Q: The target is acetolactate synthase from Ahniella, possibly just one domain of it: MIRQQSMRVLLRRSEGALLRLIGTVQRRGFEVTDIATHAQDHDSWLVMLKVESNRELRLLERQVEKLYDVIELIEEAPRFEHPALAAYA

The starting minibinder is: PTPAERGLNVLAAGLGPEEILEDLQGTLRTVRRVLAKSTSREKKAFLRALAAEAEEEIRVAKEMIRRQ

Predicted complex (target, then binder):
């Protein structure tokens, strides 16, 4: 069964960082179906990827957080923890 | 940054130039697929810029391989 899942990654503004992230995700057997970004500050930006796979997202997360370009992973928030994040920023 | 500096940054990820090229080509295909499905003008502009970045990195990677 193929699942659609999303991952939110805070990336350094290093040249090629987003390209390397997408490549890593796809090498791990996750198909990237959507890409979105939001500026955060001078040194970082937030990347949201929608992915499809029959593998568990946690396996991907463990590989992604090892990347030098990745500051941190922002896990999918519980539906009641950040209601203000539902608003457009 | 120079083409050589960009190549060094990619190699610091632990991949050889041929593997980097394959990854970039797959990534470019994905970016183009997402671009084709996008309806937002702002998102299309971002994805076009990302595709252009991937195309330039592909050119640099091919040049590095050829100069070996």
């Amino acid at each position: 069964m193929i699942r659609q899942q999303s991952m939110r990654v805070l990336l350094r503004r290093s040249e090629g960082a987003l390209l390397r992230l997408i490549g890593t995700v796809q090498r791990r057997g996750f198909e990237v179906t959507d890409i979105a970004t939001h500026a955060q500050d001078h040194d970082s930006w937030l990347v949201m990827l929608k992915v499809e796979s029959n593998r568990e997202l946690r396996l991907l997360e463990r590989q992604v957080e090892k990347l030098y370009d990745v500051i941190e992973l922002i896990e999918e928030a519980p539906r009641f923890e950040h209601p203000a994040l539902a608003a457009y920023a | 940054p120079t083409p050589a500096e960009r190549g060094l940054n990619v190699l610091a990820a632990g991949l050889g130039p041929e593997e980097i090229l394959e990854d970039l080509q797959g990534t470019l295909r994905t970016v183009r697929r997402v671009l084709a499905k996008s309806t937002s003008r702002e998102k299309k502009a971002f994805l076009r810029a990302l595709a252009a970045e991937a195309e330039e990195e592909i050119r640099v990677a091919k040049e590095m391989i050829r100069r070996q």

A: All structures and binding outcomes here come from computed models of the complex, not from measurements.

Q: The first design mutates the binder with P1E, L24N and L47A. Pro1 grazes target Glu15, Leu24 rests on target Leu19, and Leu47 on target Ile35. What's the predicted effect on binding?

A: Neutral, so the start remains the reference. Glu1 sits near the like-charged target Glu15, Asn24 only brushes target Leu19, and Ala47 loses its contact. Rearranged hydrogen bonds to target Gln26 and Val32 may compensate.

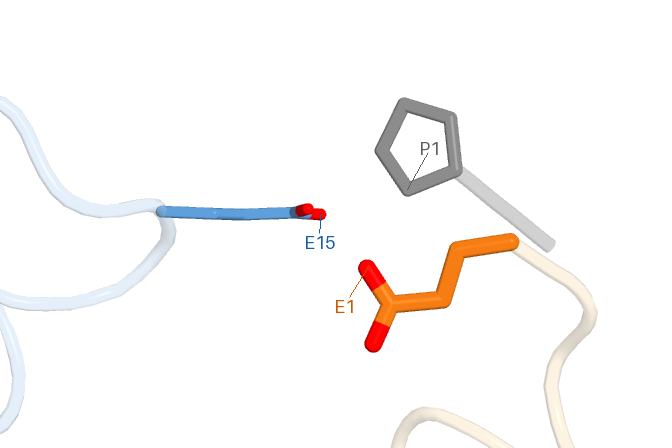
P1E beside target Glu15, with the old side chain gray, the new one orange and target residues blue. Here and below, any dashes link polar atoms that lie close in one sampled model; the text counts only contacts that most of the models share.

Q: Binder Phe46 lies against target Leu18, Thr37 and Trp45. Would F46Y be a step backward?

A: Yes, predicted binding worsens. Tyr46 hydrogen-bonds to the backbone of target Ile35 and Thr37 and touches Ala36 and Thr37, but leaves Leu18 and Trp45. The hydroxyl probably draws the ring away from its hydrophobic partners.

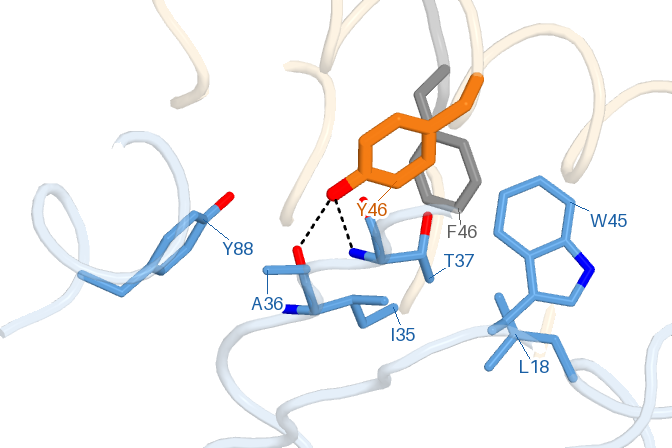
F46Y with target Leu18, Ile35, Ala36, Thr37 and Trp45.

Q: Would V10Y, E19D and V34K together mature affinity? Of these binder residues, only Val34 has a steady partner, target Asp34.

A: No, predicted affinity erodes sharply. The binder no longer settles into a reliable position, so contacts can't explain the loss or single out a mutation.

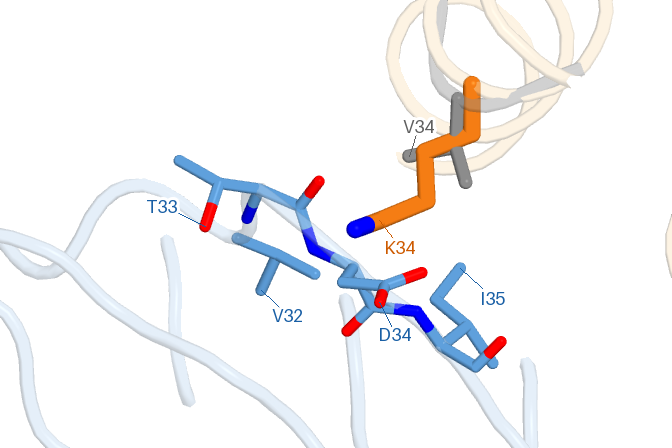
V34K laid onto the reference pose, near target Val32, Thr33, Asp34 and Ile35.

Q: Binder Arg33 forms a salt bridge with target Glu31. Tell me if R33K compromises binding.

A: No, modelled binding is intact. Lys33 keeps the bridge, suggesting that either positive side chain serves.

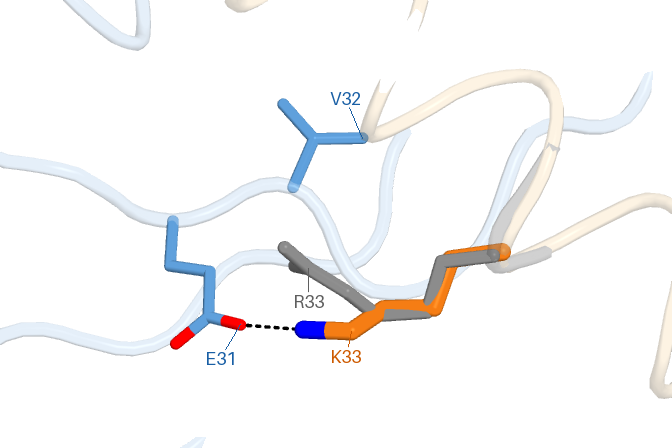
R33K with target Glu31 and Val32.

Q: Binder Val10 has no lasting contact, while Ala54 touches target Leu19. What do V10T and A54L do to binding?

A: The predicted effect is strongly negative. Thr10 reaches target Arg20 and Leu54 still meets target Leu19, but binder Thr27 loses Leu19 and binder Glu53 loses its hydrogen bond to target Gly16. Leucine may crowd a spot that fits alanine, though neither mutation is tested alone.

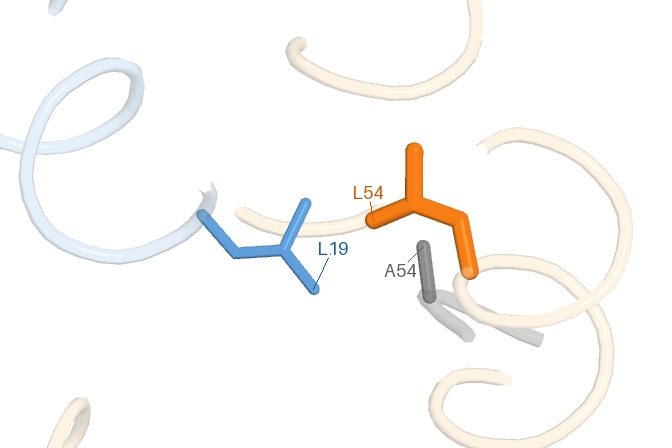
A54L beside target Leu19.

Q: Binder Thr27, in the second helix, sits against target Leu19 and Ile22. Is T27V a step backward?

A: No, a predicted step forward, and this becomes the reference. Val27 presses against target Ile22, and binder Val34 gains target Ile35. Swapping a hydroxyl for a methyl keeps the branched shape and probably suits these oily surroundings better.

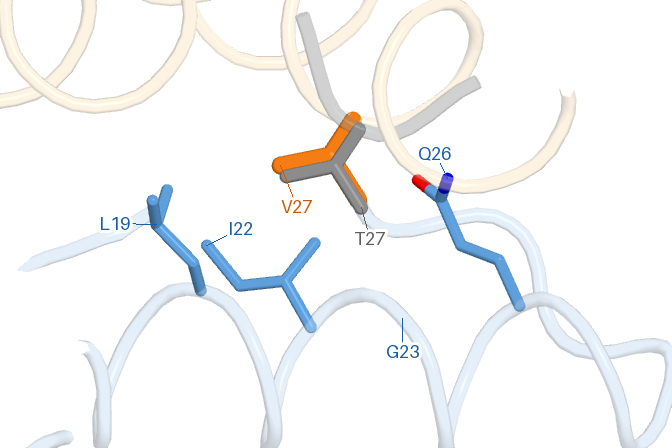
T27V among target Leu19, Ile22, Gly23 and Gln26.

Q: Binder Glu53 touches target Leu19 and hydrogen-bonds to the backbone of target Gly16. Would E53Q count as affinity-maturing?

A: No, computed affinity stays flat. Gln53 keeps the Leu19 contact without the hydrogen bond, which therefore seems dispensable.

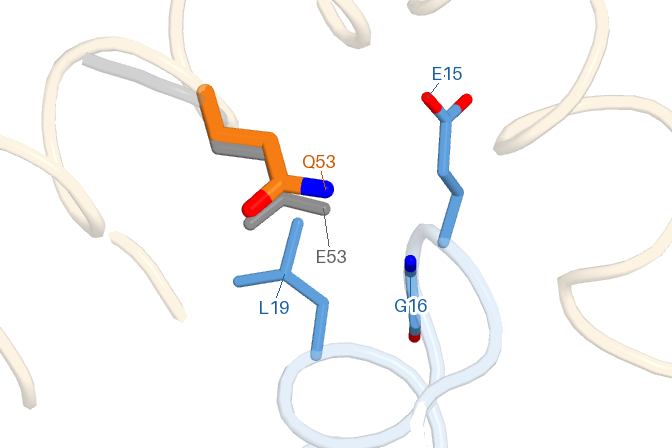
E53Q with target Glu15, Gly16 and Leu19.

Q: Binder Ile20 has no steady partner, and Asp23 forms a salt bridge with target Arg27. Tell me whether I20A with D23T compromises binding.

A: No, it is predicted to hold. Ala20 stays unengaged, while Thr23 nestles against target Gly23 and Arg27 and hydrogen-bonds to the arginine, plausibly making up for the bridge.

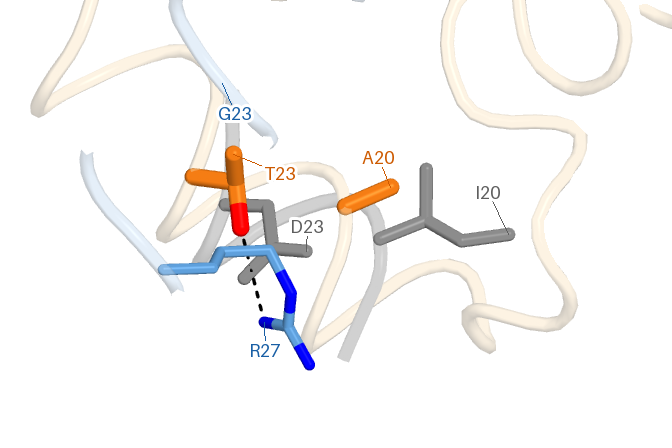
D23T and I20A, with target Gly23 and Arg27.

Q: Suppose D23T, at that same bridge, comes with K44R, where the binder's lysine has no regular contact. The effect?

A: Neutral, by prediction. Arg44 finds no partner, and Thr23 meets target Gly23 and Arg27, this time without a hydrogen bond. Close contact alone may be enough.

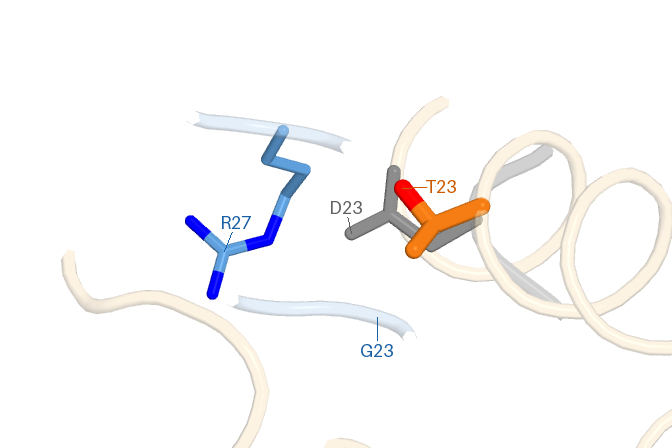
D23T with target Gly23 and Arg27.

Q: In the reference, binder Leu11 leans on target Arg20, while Gly14 and Ser38 make no stable contact. Would L11A, G14A and S38T set the binder back?

A: No, they advance it in the predictions, giving a new reference. None of the new residues holds onto the target, so contacts don't explain the gain. Alanine favors a helix more than glycine does, so Ala14 might steady the first helix, but its contribution isn't isolated.

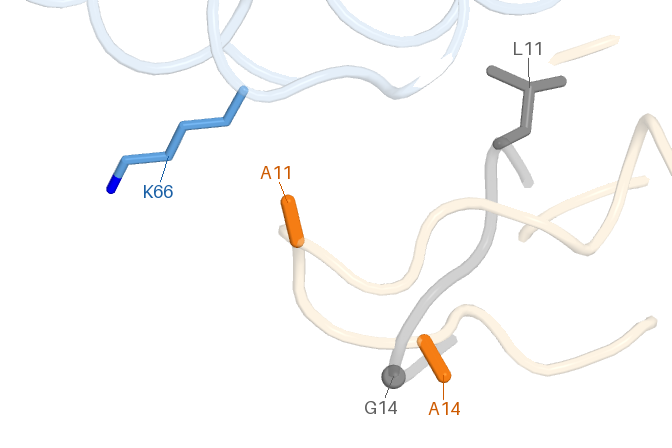
L11A and G14A, with the old binder laid onto the new pose and target Lys66 drawn.

Q: Binder Arg6 and Glu22 have no steady partners in this reference, and Asp23 pairs with target Arg27. Do R6W, E22I and D23W mature affinity?

A: No, they erode the expected affinity. Trp23 lies against target Gly23 and Arg27, Trp6 and Ile22 stay unengaged, and the binder shifts. Tryptophan's bulk could force that movement, but any of the mutations may contribute.

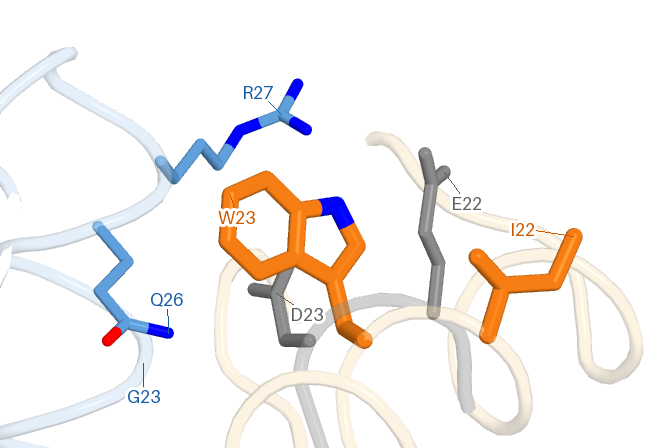
D23W and E22I, with target Gly23, Gln26 and Arg27.

Q: Take D23T, V31I and K44R. Binder Asp23 bridges to target Arg27, Val31 skims target Ile35, and Lys44 is free. Is binding compromised?

A: No, it's intact in the model. Thr23 again meets target Gly23 and Arg27, Ile31 only brushes target Leu19 and Ile35, and Arg44 stays free. The extra carbon at 31 apparently adds little.

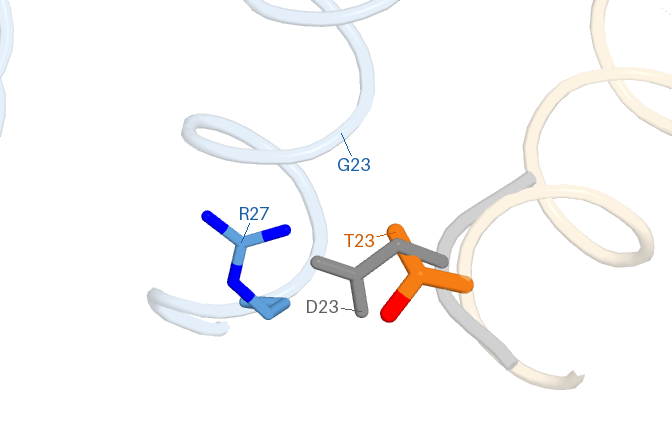
D23T near target Gly23 and Arg27.

Q: Binder Phe46 still contacts target Leu18, Thr37 and Trp45. What's the effect of F46Y on this reference?

A: Negative, the predictions say. Tyr46 keeps only target Thr37. Both tyrosine designs lose Leu18 and Trp45, suggesting that this site prefers a wholly nonpolar ring.

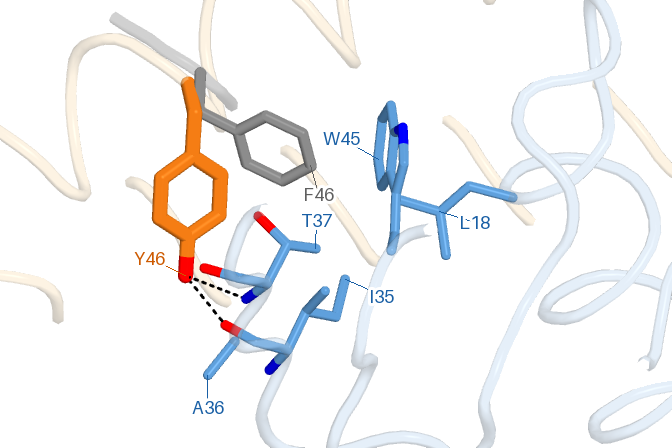
F46Y amid target Leu18, Ile35, Ala36, Thr37 and Trp45.

Q: Would D23E, which lengthens the binder's acidic partner for target Arg27, be a step backward?

A: No, predicted binding stands still. Glu23 keeps the salt bridge and also touches target Gly23, so there seems to be room for a little more length.

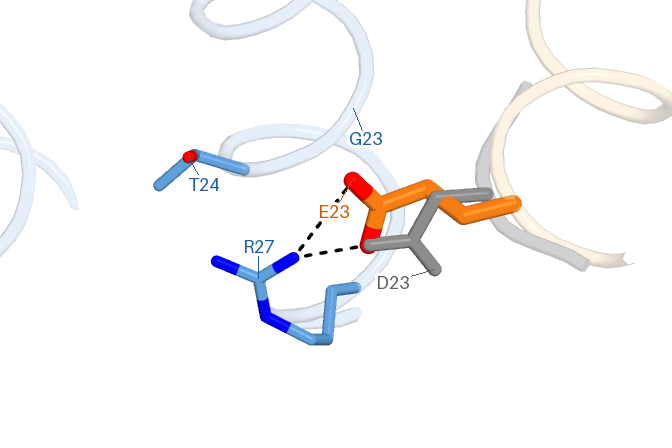
D23E with target Gly23, Thr24 and Arg27.

Q: Neither Ala11 nor Ile20 of the binder has a lasting target contact. Would A11L with I20A be affinity-maturing?

A: Yes, predicted affinity matures, and this becomes the reference. Ala20 stays unengaged, but the restored Leu11 lies along target Arg20, joined by binder Val10 and a backbone hydrogen bond from binder Gly7. Binder Arg6 regains its starting salt bridge with target Glu15. A better seated first helix may explain the gain, but leucine can't take sole credit: it isn't tested alone, and the design that removes it also improves.

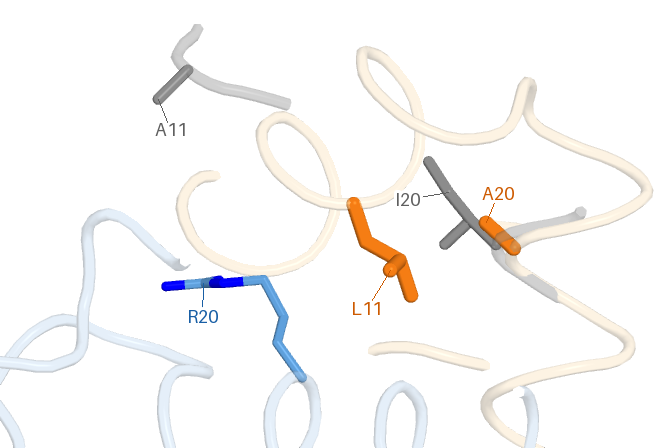
A11L and I20A near target Arg20, with the old binder laid onto the new pose.

Q: Binder Arg6 pairs with target Glu15, Leu50 covers target Leu18 and Leu19, and Ala54 meets target Leu19. Tell me if R6Y, L50K and A54I compromise binding.

A: Yes, modelled binding is badly compromised. Tyr6 has no partner, and Lys50 touches target Leu18 and Trp45 but abandons Leu19. Ile54 keeps target Leu19, while binder Leu24 loses it. A charge in this hydrophobic patch and crowding at 54 are both plausible causes.

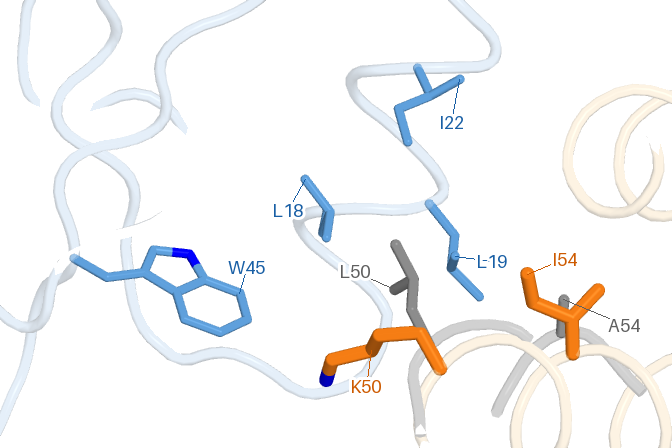
L50K and A54I with target Leu18, Leu19, Ile22 and Trp45.

Q: R6E reverses the binder's charge at the salt bridge with target Glu15. What's the effect?

A: Neutral, as computed. Glu6 touches target Glu15 despite their like charges, and binder Glu53 is close too. The bridge seems to matter little, perhaps because water screens charges here.

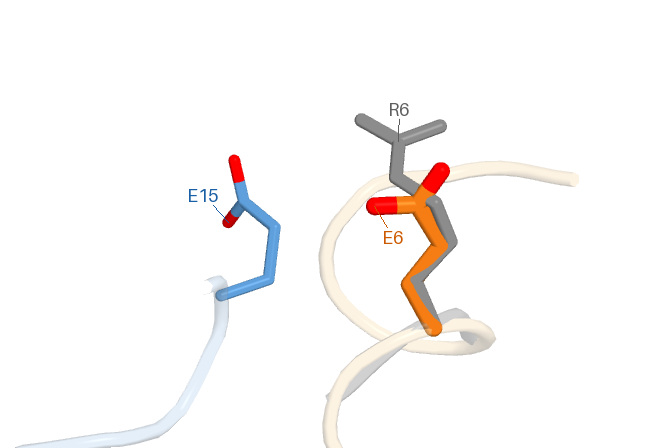
R6E beside target Glu15.

Q: Binder Pro3 makes only glancing contact with target Glu15. Would P3A be a step backward?

A: No, more like standing still in the predictions. Ala3 sits more firmly against target Glu15, apparently to little benefit.

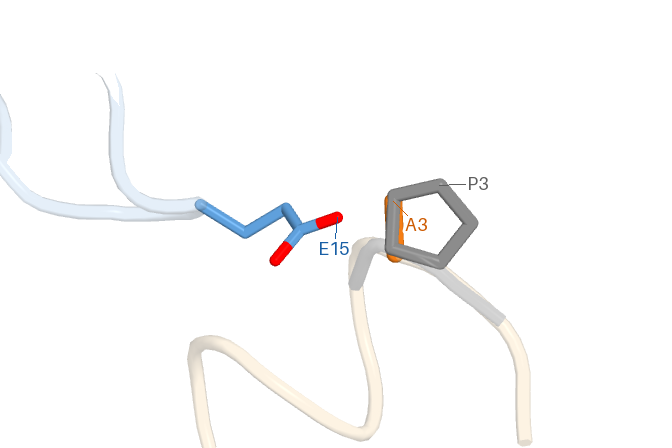
P3A next to target Glu15.

Q: Which design is best overall?

A: The one made by A11L with I20A. With Leu11 restored, it differs from the start by G14A, I20A, T27V and S38T. Its modelled interface is confident, and its predicted binding is far better.

Its sequence is: PTPAERGLNVLAAALGPEEALEDLQGVLRTVRRVLAKTTSREKKAFLRALAAEAEEEIRVAKEMIRRQ

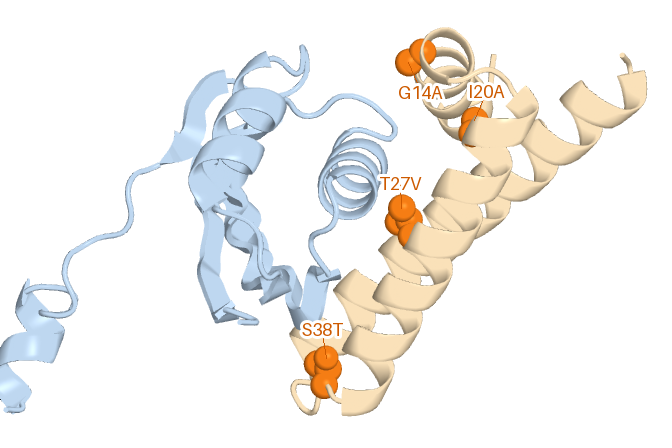
The final complex, with the target pale blue, the binder pale orange and side chains that differ from the start as orange spheres.

Q: What does this target want from a binder?

A: The predictions favor nonpolar cover for target Leu18, Leu19, Ile22 and Trp45, supplied by binder Val27, Phe46, Leu50 and Ala54. Single mutations give the firmest evidence: valine over threonine at 27, and phenylalanine over tyrosine at 46. The best design also lays binder Val10 and Leu11 along target Arg20, and binder Val34 and Leu47 against target Ile35, though their individual worth is uncertain.

The polar positions look more forgiving. Binder position 23 accepts aspartate, glutamate or threonine beside target Arg27, 33 takes arginine or lysine opposite target Glu31, and 6 tolerates charge reversal. Binder Lys43 bridges to target Asp34 but is never varied.

Besides a hydroxyl at binder position 46, the predictions caution against larger residues at 54, lysine at 34 or 50, and tryptophan at 23, although these appear only alongside other mutations.